# Side-chain substitutions in a minibinder for a Serratia integrase-type protein

The site on this target, an integrase arm-type DNA-binding domain-containing protein from Serratia, is a largely hydrophobic helical surface bordered by polar and charged groups. A binder has to cover the nonpolar side chains without crowding them or leaving buried polar groups unpaired. Nothing was tested in an assay: all structures and effects on binding are model predictions.

Target sequence: MARQTKPLSVKEIESAKPKEEDYVLYDGDGLELLIKSTGSKIWQFRYIRPVTKKRAKKSIGPYPSVTLADARNYRAKSRSLLAKQIDPQEHQQEQLRSSLEAKTNTFQLVAERWWNVKKASVTEDYADDIWRSLERDVFPVIGKVSVTDIKAHTLVQAVQSVQARGALETVR

Starting binder sequence: MKEEIDEIRRILQRARDAKGLVRMVRLYLRIEDIFKDPVERNPDNESLRSIFRSLSELREMFISFFREEEERERRRRR

This is the structural model for those sequences.
């Protein structure tokens, strides 16, 4: 239960002056505005990590670039995650990691690494044939998709058309 | 992935041209091989394990299909 539950107003925020030491204004439910002795005003969100039970603090950003409404939206999203026993900071880090992984671990990039190893064990012409078949039939459908996101339906769709097209072509 | 495997089984059974079928099978086997490293490097990823397991089931289905085709050919010639 917050000690002071009266929500902040924009007037209170704008009239808040720096003091000799940093101090905090509270908006409730973990949202606070840090007034630094330098004059900076920084939004922070305090909470209890759901698994470890340790206290956590996240700096959201400076006022007025982050408005009161923006800060309250961050709190609402974070508390929704907390209600599901999900740590907001860990959730954000996982989303960033997944995004970076998706860009560096696409099917085409994985296939290229595989192909560079494979070509050492086969003839140059055969290695080229393998790569061309992937370029023609697979990469247009799933080449830019992260290998962790490829669905069975998409894979079947990509390869199924090869059977129909091969009926008109000569196979060695 | 059961529905996708059943779709491919139906394609195998209805195939009228062996050349197109062989190309399809080869491509699935190459894709299975490409997935080996991602699966090994991400053992906790259920999506990767699921799709690799499905590709392995497809490989077993292809083996069974061609074994049955060989037996059918033998009976026709007796």
């Amino acid at each position: 239960m917050a000690r002071q539950t009266k929500p902040l107003s924009v007037k209170e925020i704008e009239s808040a002056k720096p003091k000799e030491e940093d101090y905090v204004l509270y908006d409730g439910d973990g949202l606070e505005l840090l007034i630094k002795s330098t004059g900076s005003k920084i939004w922070q969100f305090r909470y209890i990590r759901p698994v470890t039970k340790k206290r956590a603090k996240k700096s959201i950003g400076p006022y007025p670039s982050v408005t009161l409404a923006d800060a309250r939206n961050y709190r609402a999203k974070s508390r929704s995650l907390l209600a599901k026993q999900i740590d907001p900071q860990e959730h954000q880090q996982e989303q960033l990691r997944s995004s970076l992984e998706a860009k560096t671990n696409t099917f085409q990039l994985v296939a290229e690494r595989w192909w560079n190893v494979k070509k050492a064990s086969v003839t140059e012409d055969y290695a080229d044939d393998i790569w061309r078949s992937l370029e023609r039939d697979v990469f247009p459908v799933i080449g830019k998709v992260s290998v962790t996101d490829i669905k069975a339906h998409t894979l079947v769709q990509a390869v199924q058309s090869v059977q129909a097209r091969g009926a008109l072509e000569t196979v060695r | 992935m059961k529905e996708e495997i059943d779709e491919i089984r139906r394609i195998l059974q209805r195939a009228r041209d062996a050349k197109g079928l062989v190309r399809m099978v080869r491509l699935y086997l190459r894709i299975e091989d490409i997935f080996k490293d991602p699966v090994e490097r991400n053992p906790d990823n259920e999506s990767l394990r699921s799709i690799f397991r499905s590709l392995s089931e497809l490989r077993e289905m292809f083996i069974s299909f061609f074994r049955e085709e060989e037996e059918r050919e033998r009976r026709r010639r007796r």

The 78-residue binder faced the site with three helices. Below, residues numbered above 100 belong to the target and all others to the binder. Each variant was made from, and compared with, the best design so far.

## 1. E7Q + G20Y

E7Q + G20Y left predicted binding about the same and was not kept. In helix 1, E7 had hydrogen-bonded to target Q160, whereas glutamine only grazed V156. In helix 2, tyrosine rested against V162 and Q163, which glycine had hardly reached. The gain and loss may have offset each other.

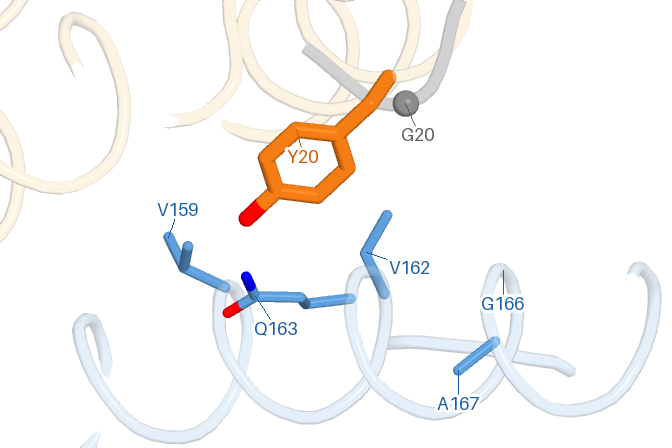
G20Y near target V162 and Q163, with the old side chain gray, the new one orange and target residues blue. Throughout, dashed lines are the polar contacts of just the one model drawn; the text goes by what most predictions agree on, which may be fewer bonds.

## 2. R23N + D33F + L48A

R23N + D33F + L48A was predicted to bind far more weakly. R23 had formed a salt bridge with target E169, despite like charges nearby at R136 and R165. D33 had hydrogen-bonded to W114, and L48 in helix 3 had covered V147 and T148. The substitutions removed a charge, a hydrogen-bond acceptor and nonpolar bulk, but the variant could not be placed reliably and no single cause emerged.

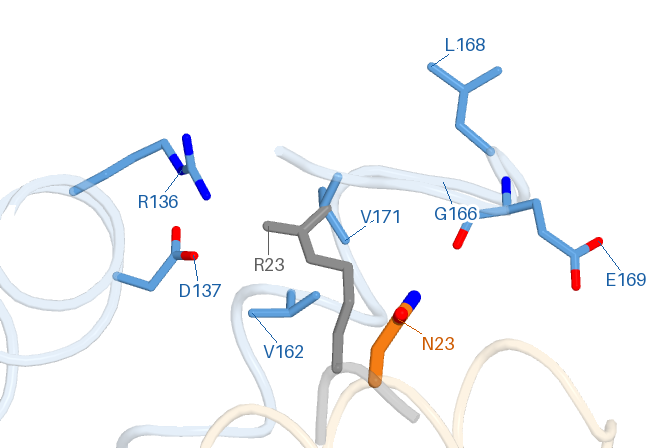
R23N near target R136, D137 and E169.

## 3. R26E + L27E

R26E + L27E was a much poorer predicted binder, with no dependable binding geometry. R26 had lacked a steady contact, but L27, also in helix 2, had lain against target V138, V159 and V162. Burying a carboxylate among valines would be costly, making L27E the likelier cause.

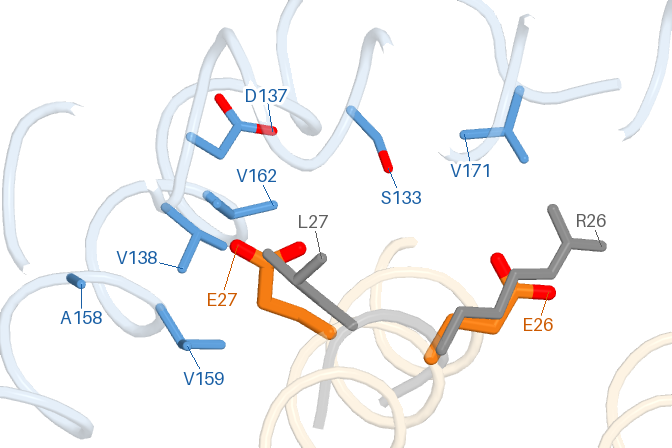
L27E and R26E, overlaid on the earlier design's pose, near target V138, V159 and V162.

## 4. I11L + F35W

I11L + F35W was predicted to weaken binding greatly. I11 in helix 1 had touched target Q160 and Q163, while F35 in helix 2 had nestled among F107, V147 and I150. The larger indole may not have fitted there, although the uncertain placement left either substitution a possible cause.

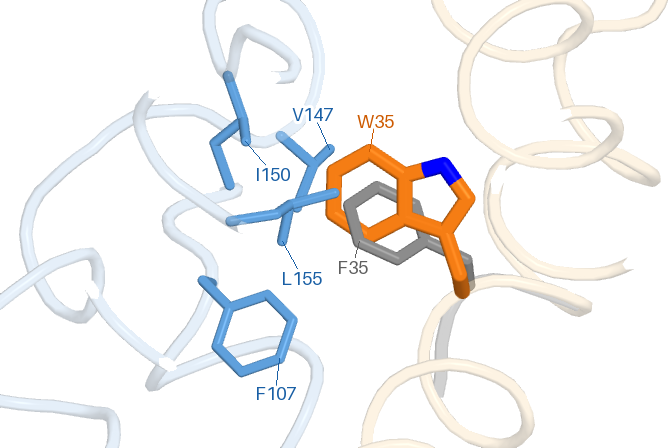
F35W beside target F107, V147 and I150.

## 5. E4G + I8L + F35Y

E4G + I8L + F35Y was predicted to bind much more weakly and yielded no trustworthy complex. In helix 1, E4 had contacted target A152, H153 and V156, and I8 had met V156. Glycine removed a side chain and tends to destabilize helices, while tyrosine added a hydroxyl at a nonpolar position. Either could have contributed.

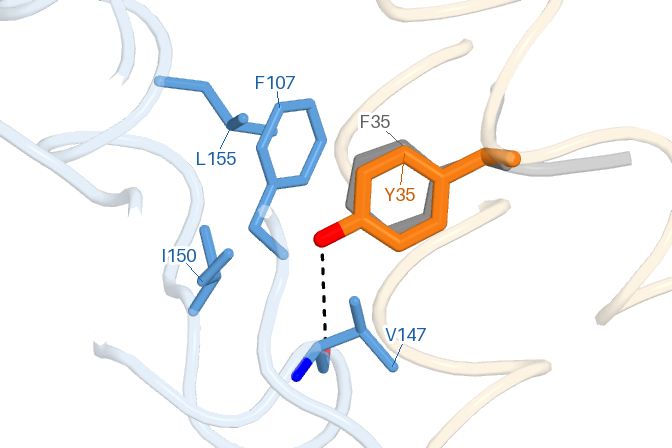
F35Y beside target F107, V147 and I150.

## 6. L27V + R41Q

L27V + R41Q was a far poorer predicted binder. The shorter valine retained target V162 but no longer reached V138 or V159. Position 41 in helix 2 had no steady contact before or after. Lost packing was a plausible factor, but the pairing did not isolate it.

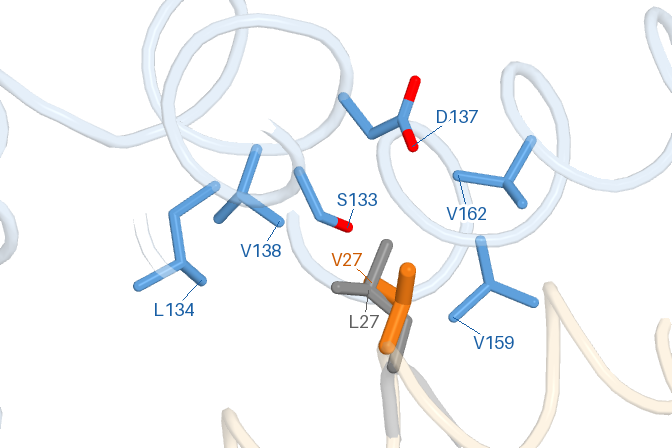
L27V near target V138, V159 and V162.

## 7. I8M + R30W + F35I

I8M + R30W + F35I was predicted to bind more tightly and became the best design so far. In helix 2, R30 had touched target I130 and hydrogen-bonded to S133. Tryptophan spread across W114, Y126, I130 and S133 and hydrogen-bonded to Y126, suggesting that a broad ring with a polar group suited this partly aromatic patch. I35 kept F107 but gave up V147 and I150, and M8 preserved the V156 contact.

Elsewhere, R26 gained a salt bridge with D129 and N45 a hydrogen bond to the T148 backbone, while L48 drew back from V147 and T148. W30 offered the most evident explanation, though it was not tested alone.

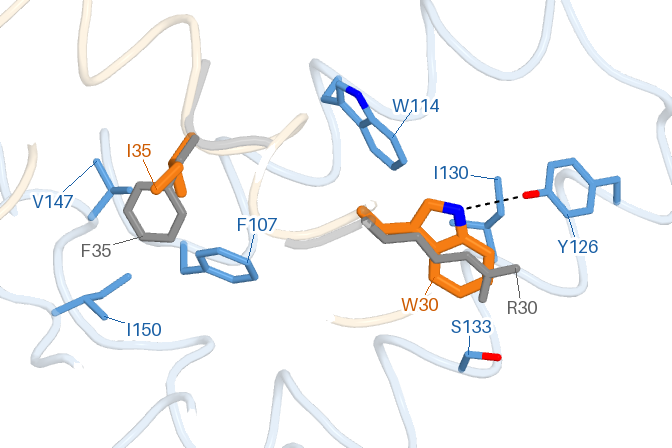
R30W and F35I with target F107, W114, Y126, I130 and S133.

## 8. R23L + P38V + L48R

R23L + P38V + L48R was predicted to weaken binding severely, leaving the binder's position unresolved. Leucine could not replace the salt bridge from R23 to target E169. P38 in helix 2 had sat against V110 and V147, and valine may have altered the local backbone. L48R put a charge where leucine had only brushed V147. These effects could not be separated.

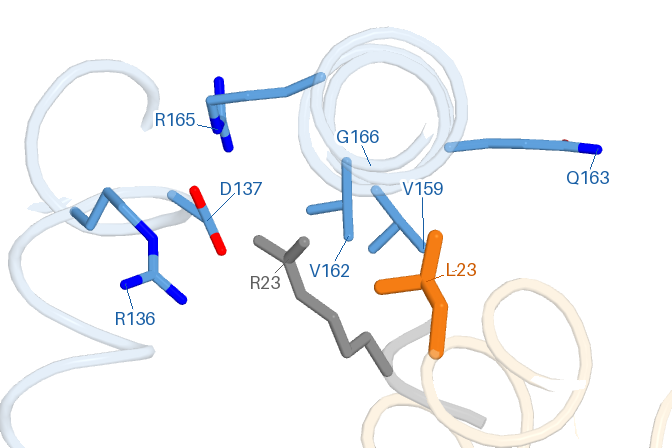
R23L, overlaid on the earlier design's pose, near target R136, V162 and R165.

## 9. I31M + I51L

I31M + I51L made little difference to predicted binding and was not carried forward. Position 31 in helix 2 kept target F107 and exchanged L155 for V138. Position 51 in helix 3 kept I150 and exchanged K151 and A152 for L155. Similarly sized nonpolar side chains apparently covered this surface about equally well.

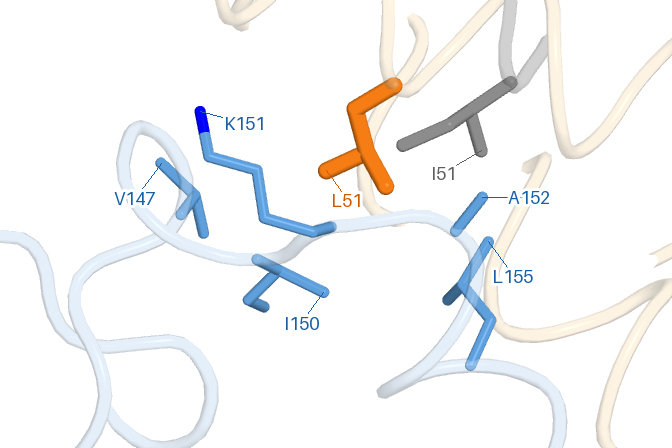
I51L near target I150, K151, A152 and L155.

## 10. L27V + I35V

L27V + I35V was a comparable predicted binder and was not adopted. V27 retained target V162 but lost S133, D137 and V138, while V35 still met F107. L48 regained V147 and T148, perhaps compensating. Valine at 27 was thus tolerated here, so the drop in variant 6 may have depended on R41Q or on the earlier background.

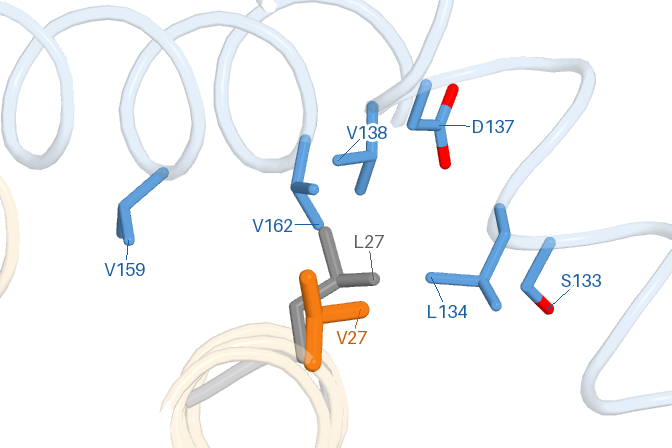
L27V near target S133, D137, V138 and V162.

## 11. I35P + L48V

I35P + L48V was predicted to bind far more weakly, and no reliable arrangement was found. I35 had contacted target F107, whereas L48 had been marginal at V147. Proline lacks the amide hydrogen needed for helical hydrogen bonding and may have distorted helix 2.

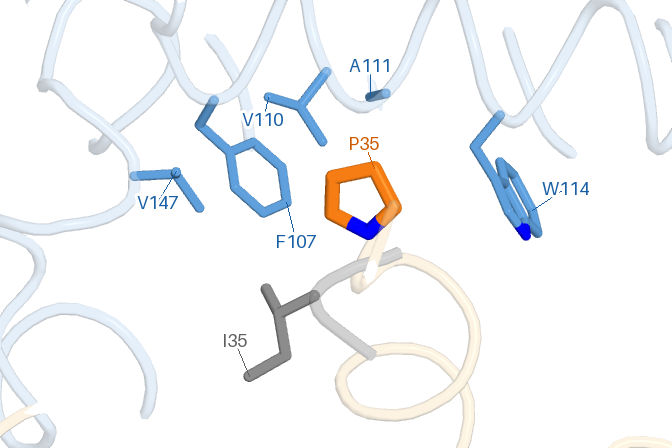
I35P, overlaid on the earlier design's pose, near target F107, V110 and V147.

## 12. R23Q + N45T

R23Q + N45T was a much poorer predicted binder with an uncertain placement. R23 had touched target V162 and paired with E169, and the loop residue N45 had hydrogen-bonded to the T148 backbone. Neutral glutamine could not form the salt bridge, and threonine may have been too short for the hydrogen bond.

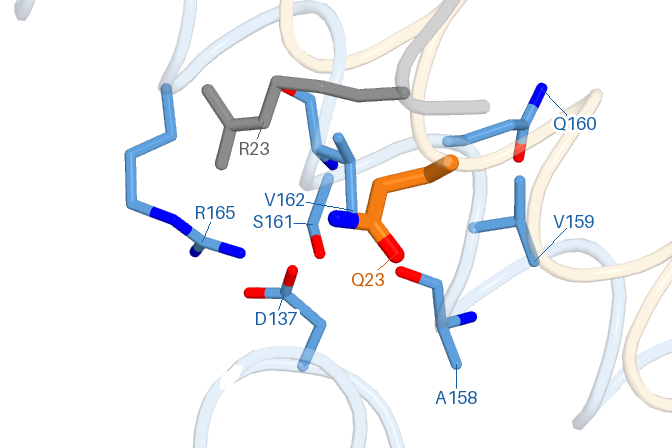
R23Q, overlaid on the earlier design's pose, near target D137, V162 and R165.

## 13. E4I + I34Y

E4I + I34Y was predicted to weaken binding sharply and gave no credible bound structure. E4 had touched target A152 and V156. I34 in helix 2 had been enclosed by F107, V110, A111, W114 and L134, a pocket probably too tight and nonpolar for tyrosine, although E4I could have contributed.

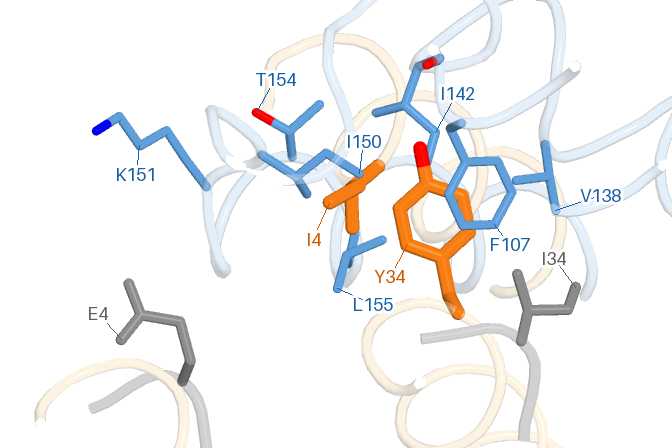
I34Y and E4I, overlaid on the earlier design's pose, with target F107, V138, I150 and L155.

## 14. D17L + M24I

D17L + M24I was predicted to bind more weakly. The loop residue D17 had hydrogen-bonded to target T170, whereas leucine found no steady partner. In helix 2, I24 added V162 and Q163 to methionine's contact with V159. The added packing may not have repaid the lost polar interaction.

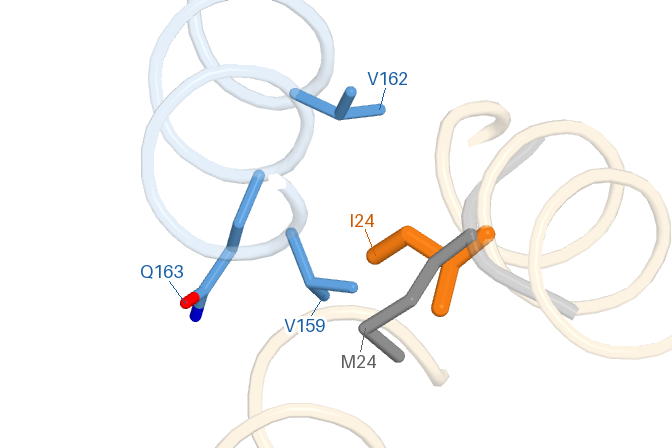
M24I against target V159, V162 and Q163.

## 15. I11V + R14N

I11V + R14N was predicted to strengthen binding and was kept. In helix 1, V11 retained target Q160 and added V156, while position 14 only skimmed Q163 before and after. The smaller valine may have let the helix settle better, but these modest contact changes did not clearly explain the gain.

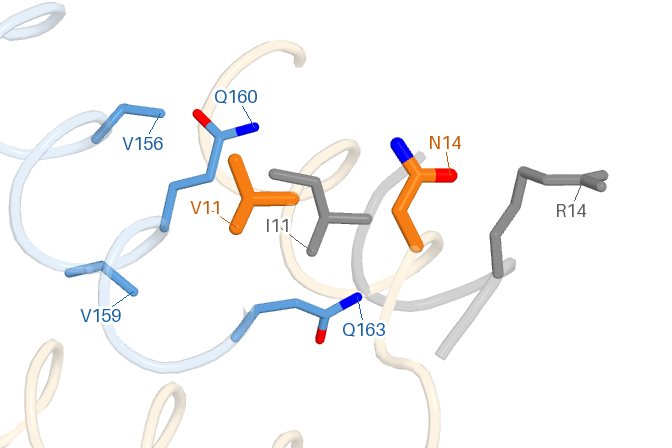
I11V and R14N near target V156, Q160 and Q163.

## Final design and site preferences

Variant 15 was the best overall, carrying I8M + I11V + R14N + R30W + F35I. It was a better predicted binder than the starting design, and its interface was modelled with confidence.

Final binder sequence: MKEEIDEMRRVLQNARDAKGLVRMVRLYLWIEDIIKDPVERNPDNESLRSIFRSLSELREMFISFFREEEERERRRRR

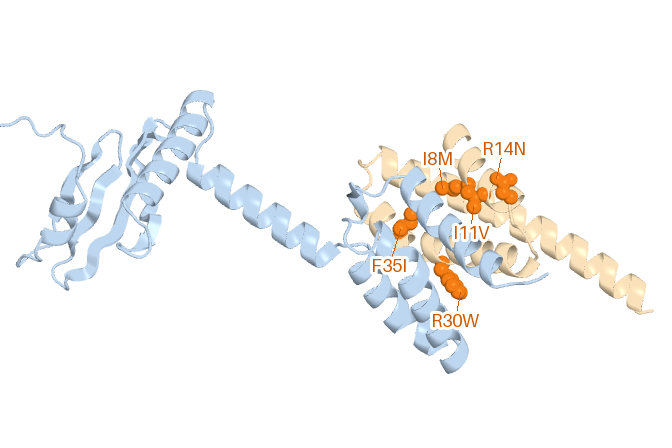
The final complex, with the target pale blue, the binder pale orange and side chains that differ from the start as orange spheres.

The predictions favored a nonpolar face on binder helix 2: isoleucine at 34 in the pocket lined by target F107 and W114, medium-sized aliphatic residues at 24, 27, 31 and 35, and proline at 38 against V110 and V147. Tryptophan at 30 suited the Y126 and I130 patch. Flanking support came from valine at 11 on V156 and Q160, and isoleucine or leucine at 51 on I150. Around the edge, the best design paired R26 with D129, D33 with W114 and N45 with the T148 backbone. It also kept R23, although that residue ended up against V162 without its earlier salt bridge.

The predictions disfavored variants with a carboxylate at 27, tyrosine at 34, tryptophan, tyrosine or proline at 35, or a replacement for R23. Because every variant combined substitutions, these preferences remain inferences.